# Editing a minibinder against an Agarivorans DUF1311 protein

The surface this binder covers is a mostly helical patch of a DUF1311 domain-containing protein from Agarivorans. Two stretches of the target chain form it, mixing hydrophobic, polar and charged side chains.

Target sequence: MLKIHLVSTLLVGWYVFSACAQAIDNPDAPNYLGEFEITSGKYEVALSNSDSKNVDFISEYADYHAFLDKELNKAYTLLKTALNEEEFKSLKASQRKWIAFRDSELQFINEKWNRVNFGSSYNLSRNAYKAEIIKARITQLYQYAKNYN

Starting binder, 68 residues: EEWKEFGFKNEEEFARFLQTELAPKVEEIDAALDAGDLAEAARIIRQTSDELRKRGKGDPRYLLSQFV

Predicted structure:
Amino acid sequence: MLKIHLVSTLLVGWYVFSACAQAIDNPDAPNYLGEFEITSGKYEVALSNSDSKNVDFISEYADYHAFLDKELNKAYTLLKTALNEEEFKSLKASQRKWIAFRDSELQFINEKWNRVNFGSSYNLSRNAYKAEIIKARITQLYQYAKNYN
Amino acid sequence: EEWKEFGFKNEEEFARFLQTELAPKVEEIDAALDAGDLAEAARIIRQTSDELRKRGKGDPRYLLSQFV
């Protein structure tokens, strides 16, 4: 945002410097996070359509979840290529624990948000909560990958 | 008439289709949703919608949404 980033600099200045030492983005690298956010936003706009029926939401969330799963794997693979063997071993362990967390959260959500408790809209909440959990992880992974491109 | 839109001869034929063909698909969709298998639910919805489009000009979304 502001320069501190800096770097920039030249001007002064402000330069300042900087005041933080930041990894400088490779200006020739694709903006994977930005591209992800645009496409994710298009799915979310479609899911806000007041003309949609329940079967439309089921199909659209299925497509959105497939997109999110693909993007999760893409972001993870970028880090695999950017990290050395020991660093990637740590990320791999972290990712396994995140998957276990995700699955446990979804199990809780499935047990609580069911047709008896929430009527016909229970499935909509479950799908939205899953999407947000996965989307947050993709964002983290693309941010990490940006520091190594 | 709704049965005409979906290519049936009369209301009795449509009612029989709903009971014998559509209701089992709705049960499969509901079971998939209850299990959290969204991809399977969507697959069955699309398959059922494609079959309905072959019968007539009625919109499968409106018919299925009465049950799903």
């Amino acid at each position: 945002m502001l320069k501190i980033h800096l770097v920039s600099t030249l001007l002064v200045g402000w330069y300042v410097f900087s005041a933080c030492a930041q990894a400088i983005d490779n200006p020739d690298a694709p903006n994977y996070l930005g591209e992800f956010e645009i496409t994710s936003g298009k799915y979310e706009v479609a899911l806000s359509n007041s003309d949609s029926k329940n079967v439309d939401f089921i199909s659209e969330y299925a497509d959105y979840h497939a997109f999110l799963d693909k993007e999760l794997n893409k972001a993870y693979t970028l880090l695999k290529t950017a990290l050395n063997e020991e660093e990637f071993k740590s990320l791999k362990a972290s990712q396994r624990k995140w998957i276990a967390f995700r699955d446990s959260e979804l199990q809780f959500i499935n047990e609580k948000w069911n047709r008896v408790n929430f009527g016909s809209s229970y499935n909509l909440s479950r799908n939205a909560y899953k999407a947000e959990i996965i989307k947050a992880r993709i964002t983290q992974l693309y941010q990490y990958a940006k520091n190594y491109n | 008439e709704e049965w005409k839109e979906f290519g049936f001869k009369n209301e009795e034929e449509f009612a029989r289709f709903l009971q014998t063909e559509l209701a089992p698909k709705v049960e499969e969709i509901d079971a998939a949703l209850d299990a959290g298998d969204l991809a399977e639910a969507a697959r069955i919805i699309r398959q059922t919608s494609d079959e309905l489009r072959k019968r007539g000009k009625g919109d499968p979304r409106y018919l299925l949404s009465q049950f799903v």

Every structure and binding effect described here is computed, not measured. Each design adds edits to the best design so far and is compared with it. Edits always name binder residues.

## L33D+F67Y

Q: L33, in binder helix 2, packs against target I58 and N123 and makes a backbone hydrogen bond to R126. F67, in helix 4, has no stable contact. What is the predicted net effect of L33D+F67Y on binding?

A: A large gain, and both edits carry forward. D33 keeps the I58 contact and backbone bond, hydrogen-bonds to target N123 and forms a salt bridge with R126. Binder G36 gains a backbone bond to target K130, while binder R46 and Y62 lose contacts. Y67 stays unengaged, so the new polar bonds are the likelier cause, though neither edit is tested alone.

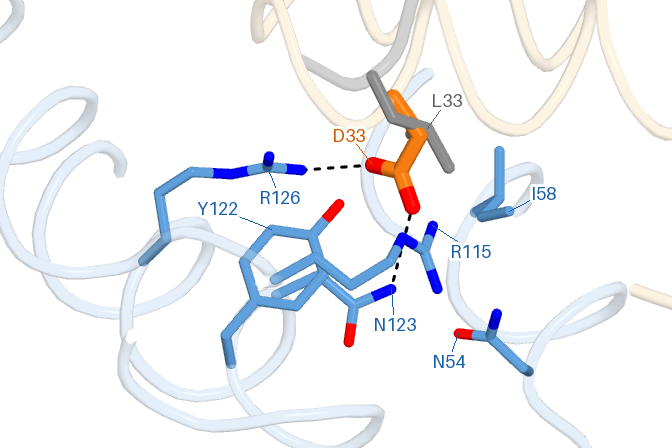
L33D beside target I58, N123 and R126, with the old side chain gray, the new one orange and target residues blue. In every panel, a dashed line is a polar contact in that particular model; the text follows the consensus of the predictions, so the two can differ.

## D34P+L38F

Q: D34, in helix 2, forms a salt bridge with target R115 and hydrogen-bonds to Y122. L38, in helix 3, rests on target I58, Y61, A62 and N127. Is modelled binding tighter or looser after D34P+L38F?

A: Much looser, with no reliable placement of the binder. Proline removes the charge and can distort a helix, while phenylalanine may crowd the leucine's site.

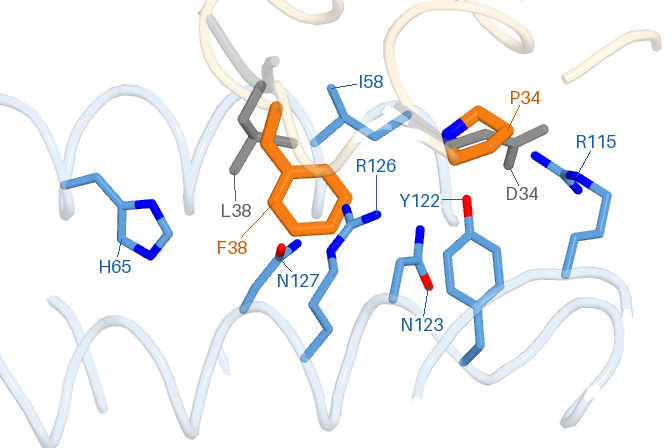
D34P+L38F overlaid on the earlier pose, near target I58, R115 and Y122.

## D33H+A35L

Q: D33 bonds to target N123 and R126, while A35, also in helix 2, only grazes target N110. Keep or toss D33H+A35L, going by predicted binding?

A: Toss; it worsens sharply, and the pose is uncertain. Histidine gives up the negative charge and may fit poorly, but the larger L35 could also be responsible.

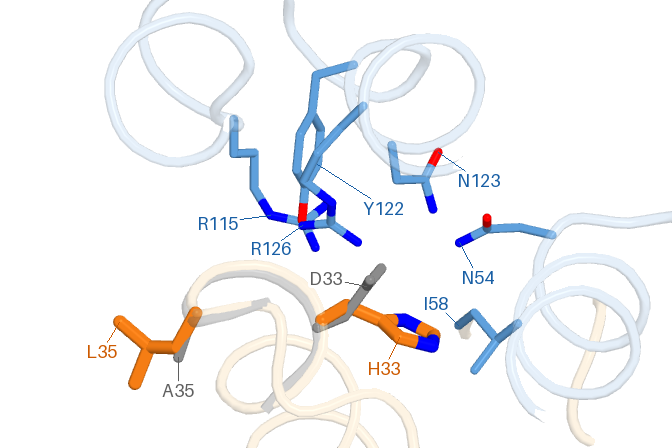
D33H+A35L overlaid on the earlier pose, near target N123 and R126.

## D34E+S65F

Q: D34 holds target R115 and Y122, and S65, in helix 4, lies against target K53. What does D34E+S65F do to computed binding overall?

A: It brings a large loss. E34 merely brushes target N114, R115 and R126, and F65 packs against N54 and V55. Binder R46 regains a salt bridge to target D63, but binder R61 loses its bond to target D51, and V68 its packing on V55. Glutamate keeps the charge, so its extra length may spoil the geometry; F65 may also disturb its neighbours.

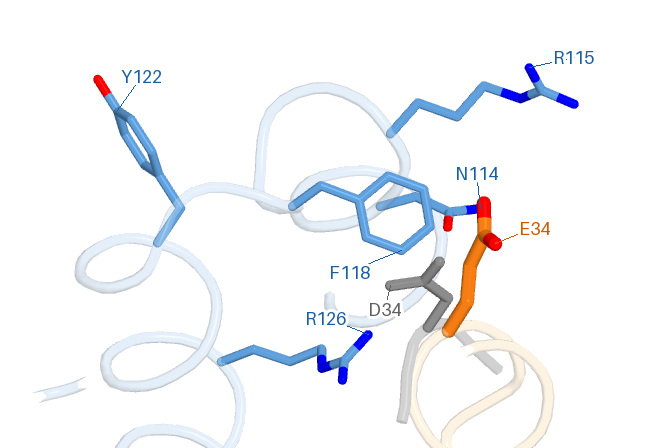
D34E with target N114, R115, Y122 and R126.

## I29L+G36E

Q: I29, in helix 2, lightly touches target I58. G36, in the following loop, makes a backbone bond to target K130. Should we expect tighter or looser binding from I29L+G36E?

A: Far looser, and no dependable pose emerges. Glycine allows backbone angles that other residues resist, so the turn may need it, although I29L cannot be cleared.

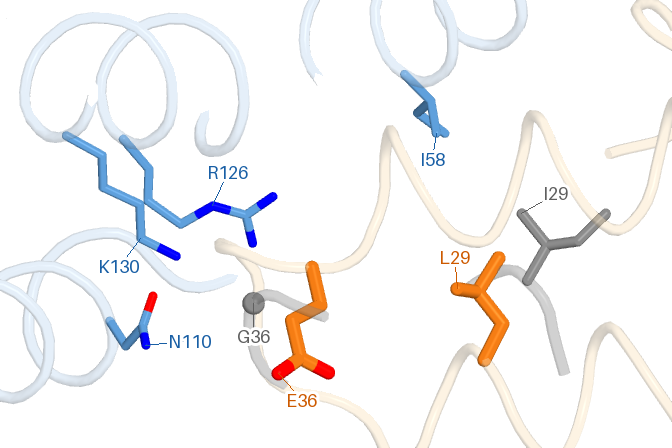
I29L+G36E overlaid on the earlier pose, near target I58 and K130.

## D34R+A42L

Q: D34 pairs with target R115, and A42, in helix 3, skims target I58, S59 and A62. On predicted binding, is D34R+A42L one to keep or toss?

A: Toss; binding falls steeply and the model cannot settle on a complex. R34 would face another positive charge, and L42 may not fit where alanine does.

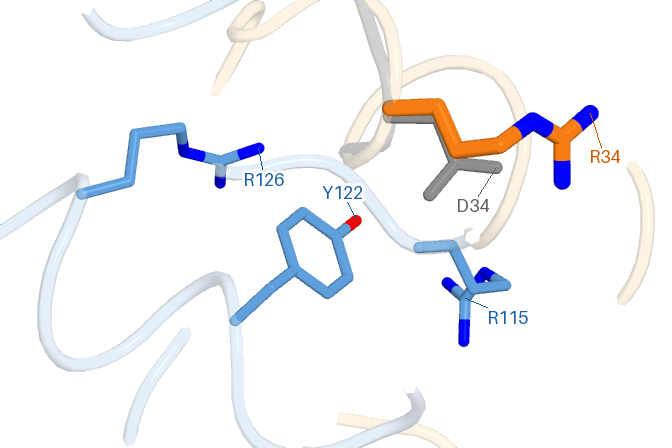
D34R overlaid on the earlier pose, near target R115, Y122 and R126.

## D33S+L38S

Q: D33 contacts target I58, N123 and R126, and L38 covers I58, Y61, A62 and N127. What net change in binding is predicted for D33S+L38S?

A: A large loss. S33 retains only the backbone bond to R126. S38 touches A62 and hydrogen-bonds to N127, but leaves I58 and Y61. Two small polar side chains probably cover too little of this surface.

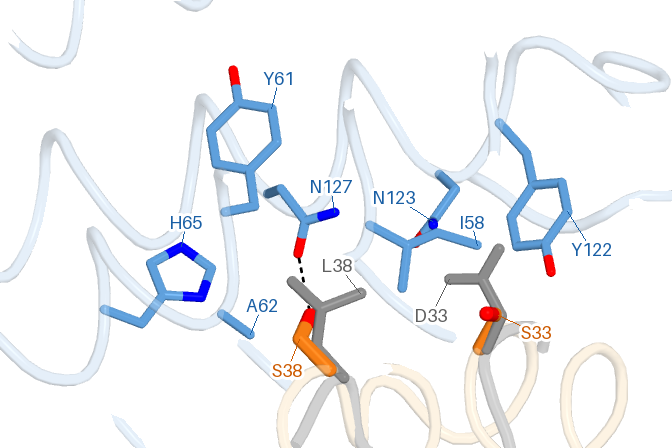
D33S+L38S with target I58, Y61, A62 and N127.

## D33L+L38E

Q: D33 has a salt bridge to target R126, and L38 sits on the patch around target A62. Tighter or looser in the model after D33L+L38E?

A: Much looser. L33 keeps I58 and the backbone bond, without the salt bridge. E38 forms salt bridges with target R126 and K130 and touches N127, but abandons I58, Y61 and A62. The new charge pairs apparently cannot replace what is lost, though restoring the starting leucine at 33 may account for much of the drop.

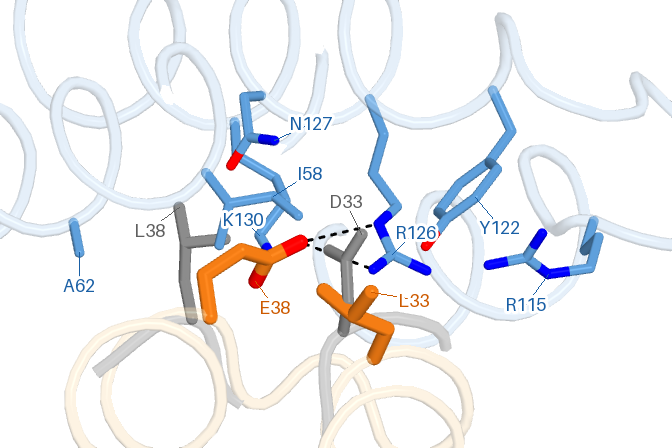
D33L+L38E with target I58, A62, R126 and K130.

## A35P+A42L

Q: A35 has only a glancing contact with target N110, as A42 does with I58, S59 and A62. A35P+A42L: keep or toss, as far as computed binding goes?

A: Toss; it is far worse, with no trustworthy pose. Proline may disrupt helix 2, and L42, now in a second design without a clear pose, may be too bulky.

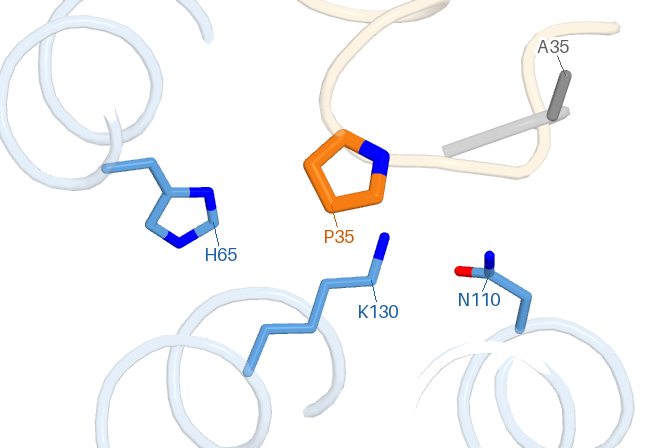
A35P overlaid on the earlier pose, near target H65, N110 and K130.

## D33V+S49K

Q: D33 packs against target I58 and bonds to N123 and R126. S49, in helix 3, has no lasting contact. What is the expected net effect of D33V+S49K on binding?

A: A clear gain, and both edits carry forward. V33 packs against target I58, Y122 and N123 and keeps the backbone bond to R126. The salt bridge goes, as does binder G36's bond to target K130. Compact valine may fit more snugly, which suggests charge is not essential here. K49 makes no stable contact, but could help indirectly.

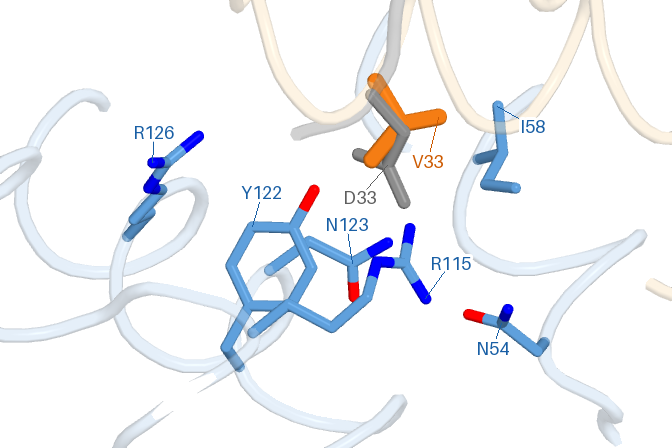
D33V with target I58, Y122, N123 and R126.

## L38I+K57N

Q: L38 now rests on target Y61, A62 and N127, while K57, in a binder loop, has no persistent contact. Is predicted binding tighter or looser with L38I+K57N?

A: Neither, really, so the best design so far stands. I38 keeps A62 and N127 but loses Y61, and N57 stays unengaged. A hydrophobic side chain of the same size seems acceptable at 38.

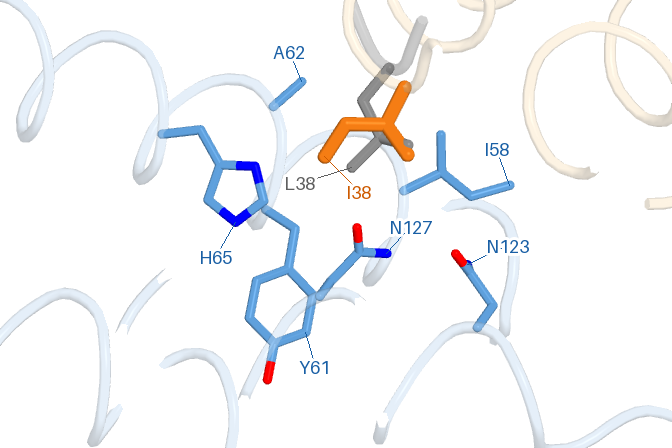
L38I with target Y61, A62 and N127.

## L38I+Q66E

Q: L38 touches target Y61, A62 and N127; Q66, in helix 4, has no regular partner. Does modelled binding say keep or toss L38I+Q66E?

A: Toss; it worsens greatly. I38 packs against target I58 and A62, and E66 makes no stable contact. Binder R61 loses its bonds to target D51 and D56. Since L38I is tolerated alongside K57N, suspicion falls on E66, whose charge might divert R61.

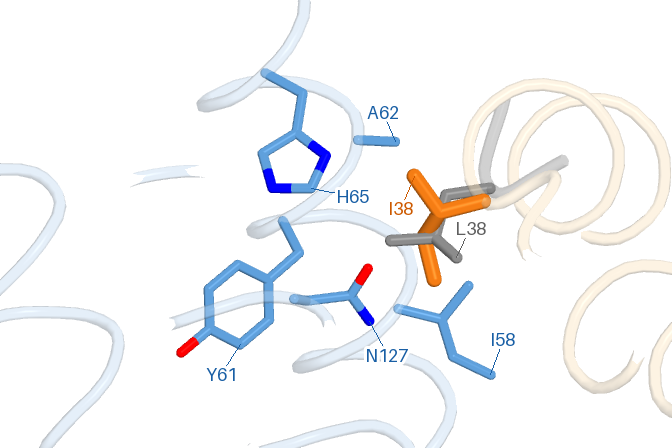
L38I with target I58, Y61 and A62.

## E5R+L38I

Q: E5, in helix 1, makes no consistent contact, and L38 lies against target Y61, A62 and N127. How does predicted binding change overall with E5R+L38I?

A: It suffers a large loss. I38 contacts target I58, A62 and N127, R5 stays unengaged, and binder R61 loses its bond to target D51. These contacts do not readily explain so large a drop; the charge reversal might unsettle the binder's fold.

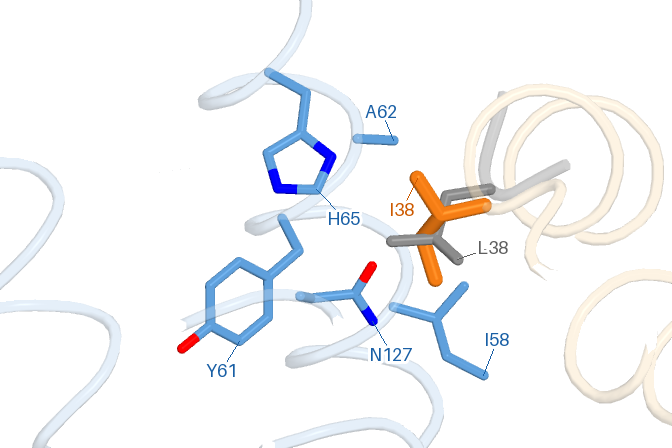
L38I with target I58, A62 and N127.

## L38D+R61I

Q: L38 covers target Y61, A62 and N127. Binder R61, in helix 4, hydrogen-bonds to the backbone of target D51 and forms a salt bridge with D56. Is binding expected to tighten or loosen after L38D+R61I?

A: To loosen considerably. D38 touches A62 and pairs with target K130, while I61 packs against target K53 and V55. Binder G36 regains its bond to K130, but D34 loses its backbone bond to target Y122. Each edit plausibly misplaces its chemistry, putting charge on a packing site and a hydrocarbon near acidic residues.

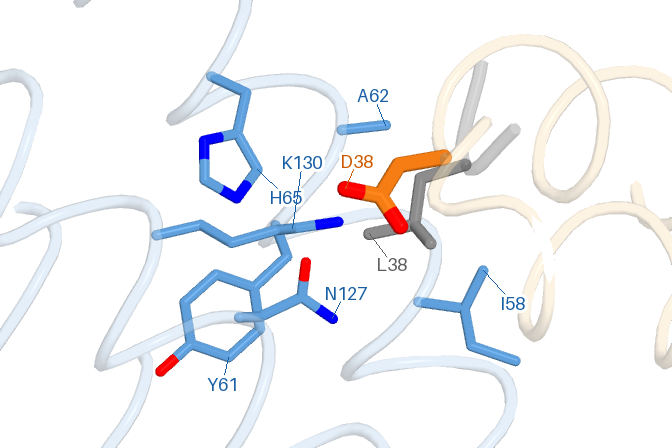
L38D with target Y61, A62, N127 and K130.

## D30L+L38I

Q: D30, in helix 2, forms a salt bridge with target R115, and L38 meets Y61, A62 and N127. Keep or toss D30L+L38I, judging by computed binding?

A: Either. It is about the same, and the edits are not carried forward. L30 only grazes target R115 and Y122, while I38 packs against I58, A62 and N127. The salt bridge looks dispensable, perhaps because binder D34 also pairs with R115.

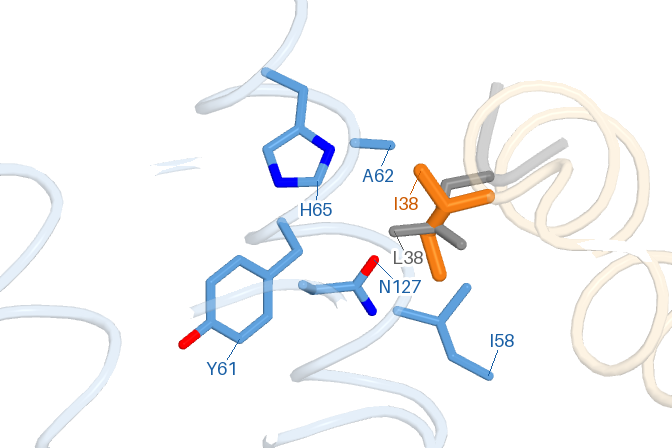
L38I with target I58, Y61, A62 and N127.

## L38W+A41L

Q: L38 packs against target Y61, A62 and N127, and A41, also in helix 3, brushes I58. What net effect on binding does the model give L38W+A41L?

A: A large loss, with no convincing pose. Both edits add bulk to the same helix face and may hold it away from the target.

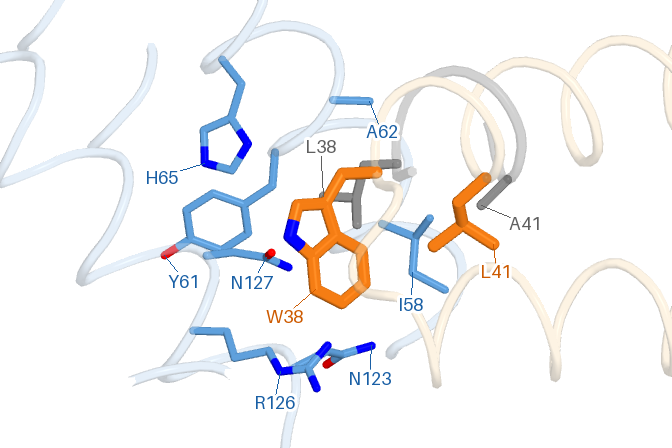
L38W+A41L overlaid on the earlier pose, near target I58, Y61, A62 and N127.

## L38D+V68I

Q: L38 contacts target Y61, A62 and N127. V68, the binder's last residue, packs against target V55 and makes a backbone bond to N54. Tighter or looser predicted binding after L38D+V68I?

A: Much looser. I68 preserves the valine's contacts, whereas D38 keeps only A62. Lost packing at 38 is the likelier cause, though I68 may contribute.

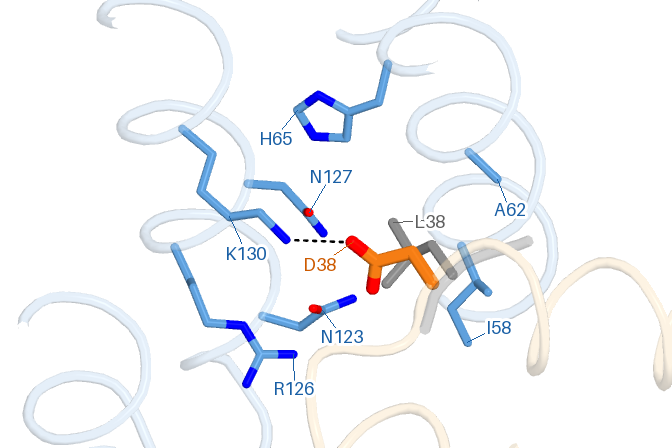
L38D with target I58, A62 and N127.

## G36Q+A41D

Q: G36 now just skims target R126, and A41 skims I58. For expected binding, keep or toss G36Q+A41D?

A: Toss; it drops sharply, and the binder's position is uncertain. Glutamine may strain the turn, and aspartate would put a charge beside hydrophobic I58.

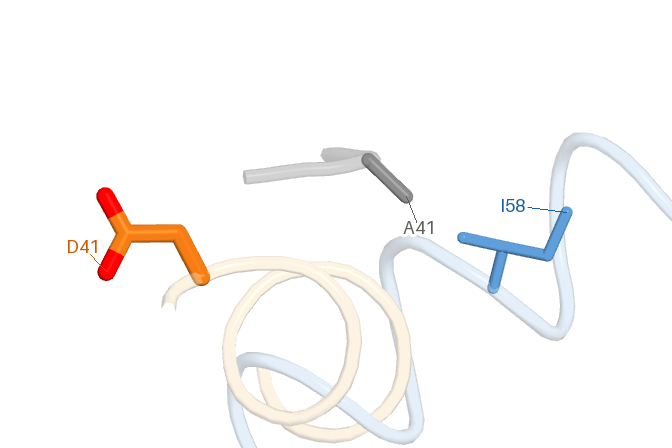
A41D overlaid on the earlier pose, near target I58.

## R61F+V68L

Q: Binder R61 bonds to target D51 and D56, while V68 contacts target N54 and V55. What is the computed net effect of R61F+V68L on binding?

A: A large loss. L68 keeps the valine's contacts, but F61 trades the polar bonds for packing against target V55. Binder Y62 replaces S65 against target K53. As with R61I, losing arginine's bonds is the probable cost, though neither replacement is tested alone.

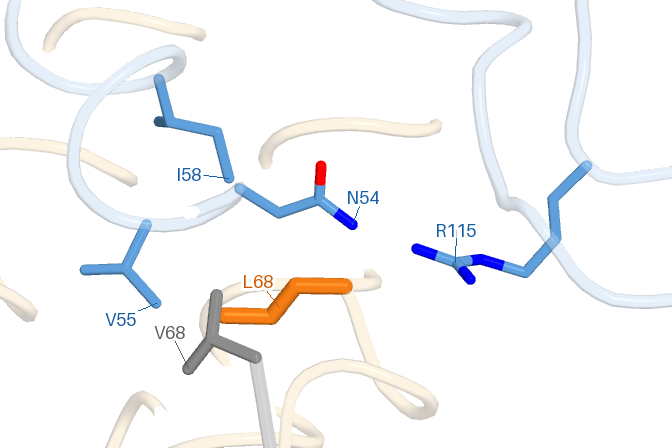
V68L with target N54, V55 and I58.

## The best design and what this target wants

The best design overall carries L33V+S49K+F67Y. It is predicted to bind far better than the start, with a confidently modelled interface.

Final sequence: EEWKEFGFKNEEEFARFLQTELAPKVEEIDAAVDAGDLAEAARIIRQTKDELRKRGKGDPRYLLSQYV

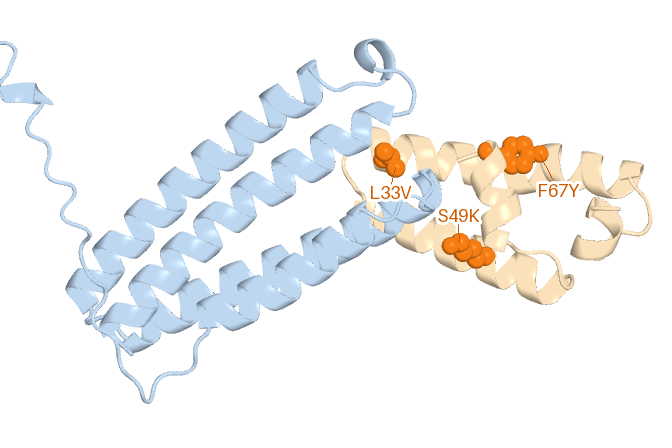
The final complex, with the target pale blue, the binder pale orange and side chains that differ from the start as orange spheres.

Because the edits come in pairs, preferences at single positions remain inferences. At binder position 33, the predictions favor a compact side chain: valine against target I58, Y122 and N123, or less strongly aspartate bonding to N123 and R126. They favor aspartate at 34 for target R115 and Y122, while the charge at 30 appears optional. Position 38 suits leucine, or in some combinations isoleucine, against target A62 and N127. Position 61 suits arginine, reaching target D51 and D56.

Binder I45, L64 and V68 supply hydrophobic packing around target V55, binder R46 pairs with target D63, and binder S65 rests on target K53. Of these, only 65 and 68 are varied, neither in a design that improves.

The predictions favor keeping glycine at 36 and alanine at 35, 41 and 42. They disfavor proline in helix 2, aromatic, acidic or small polar residues at 38, and hydrophobic replacements at 61. Charge changes without direct target contact also call for care, since both E5R and Q66E accompany large predicted losses.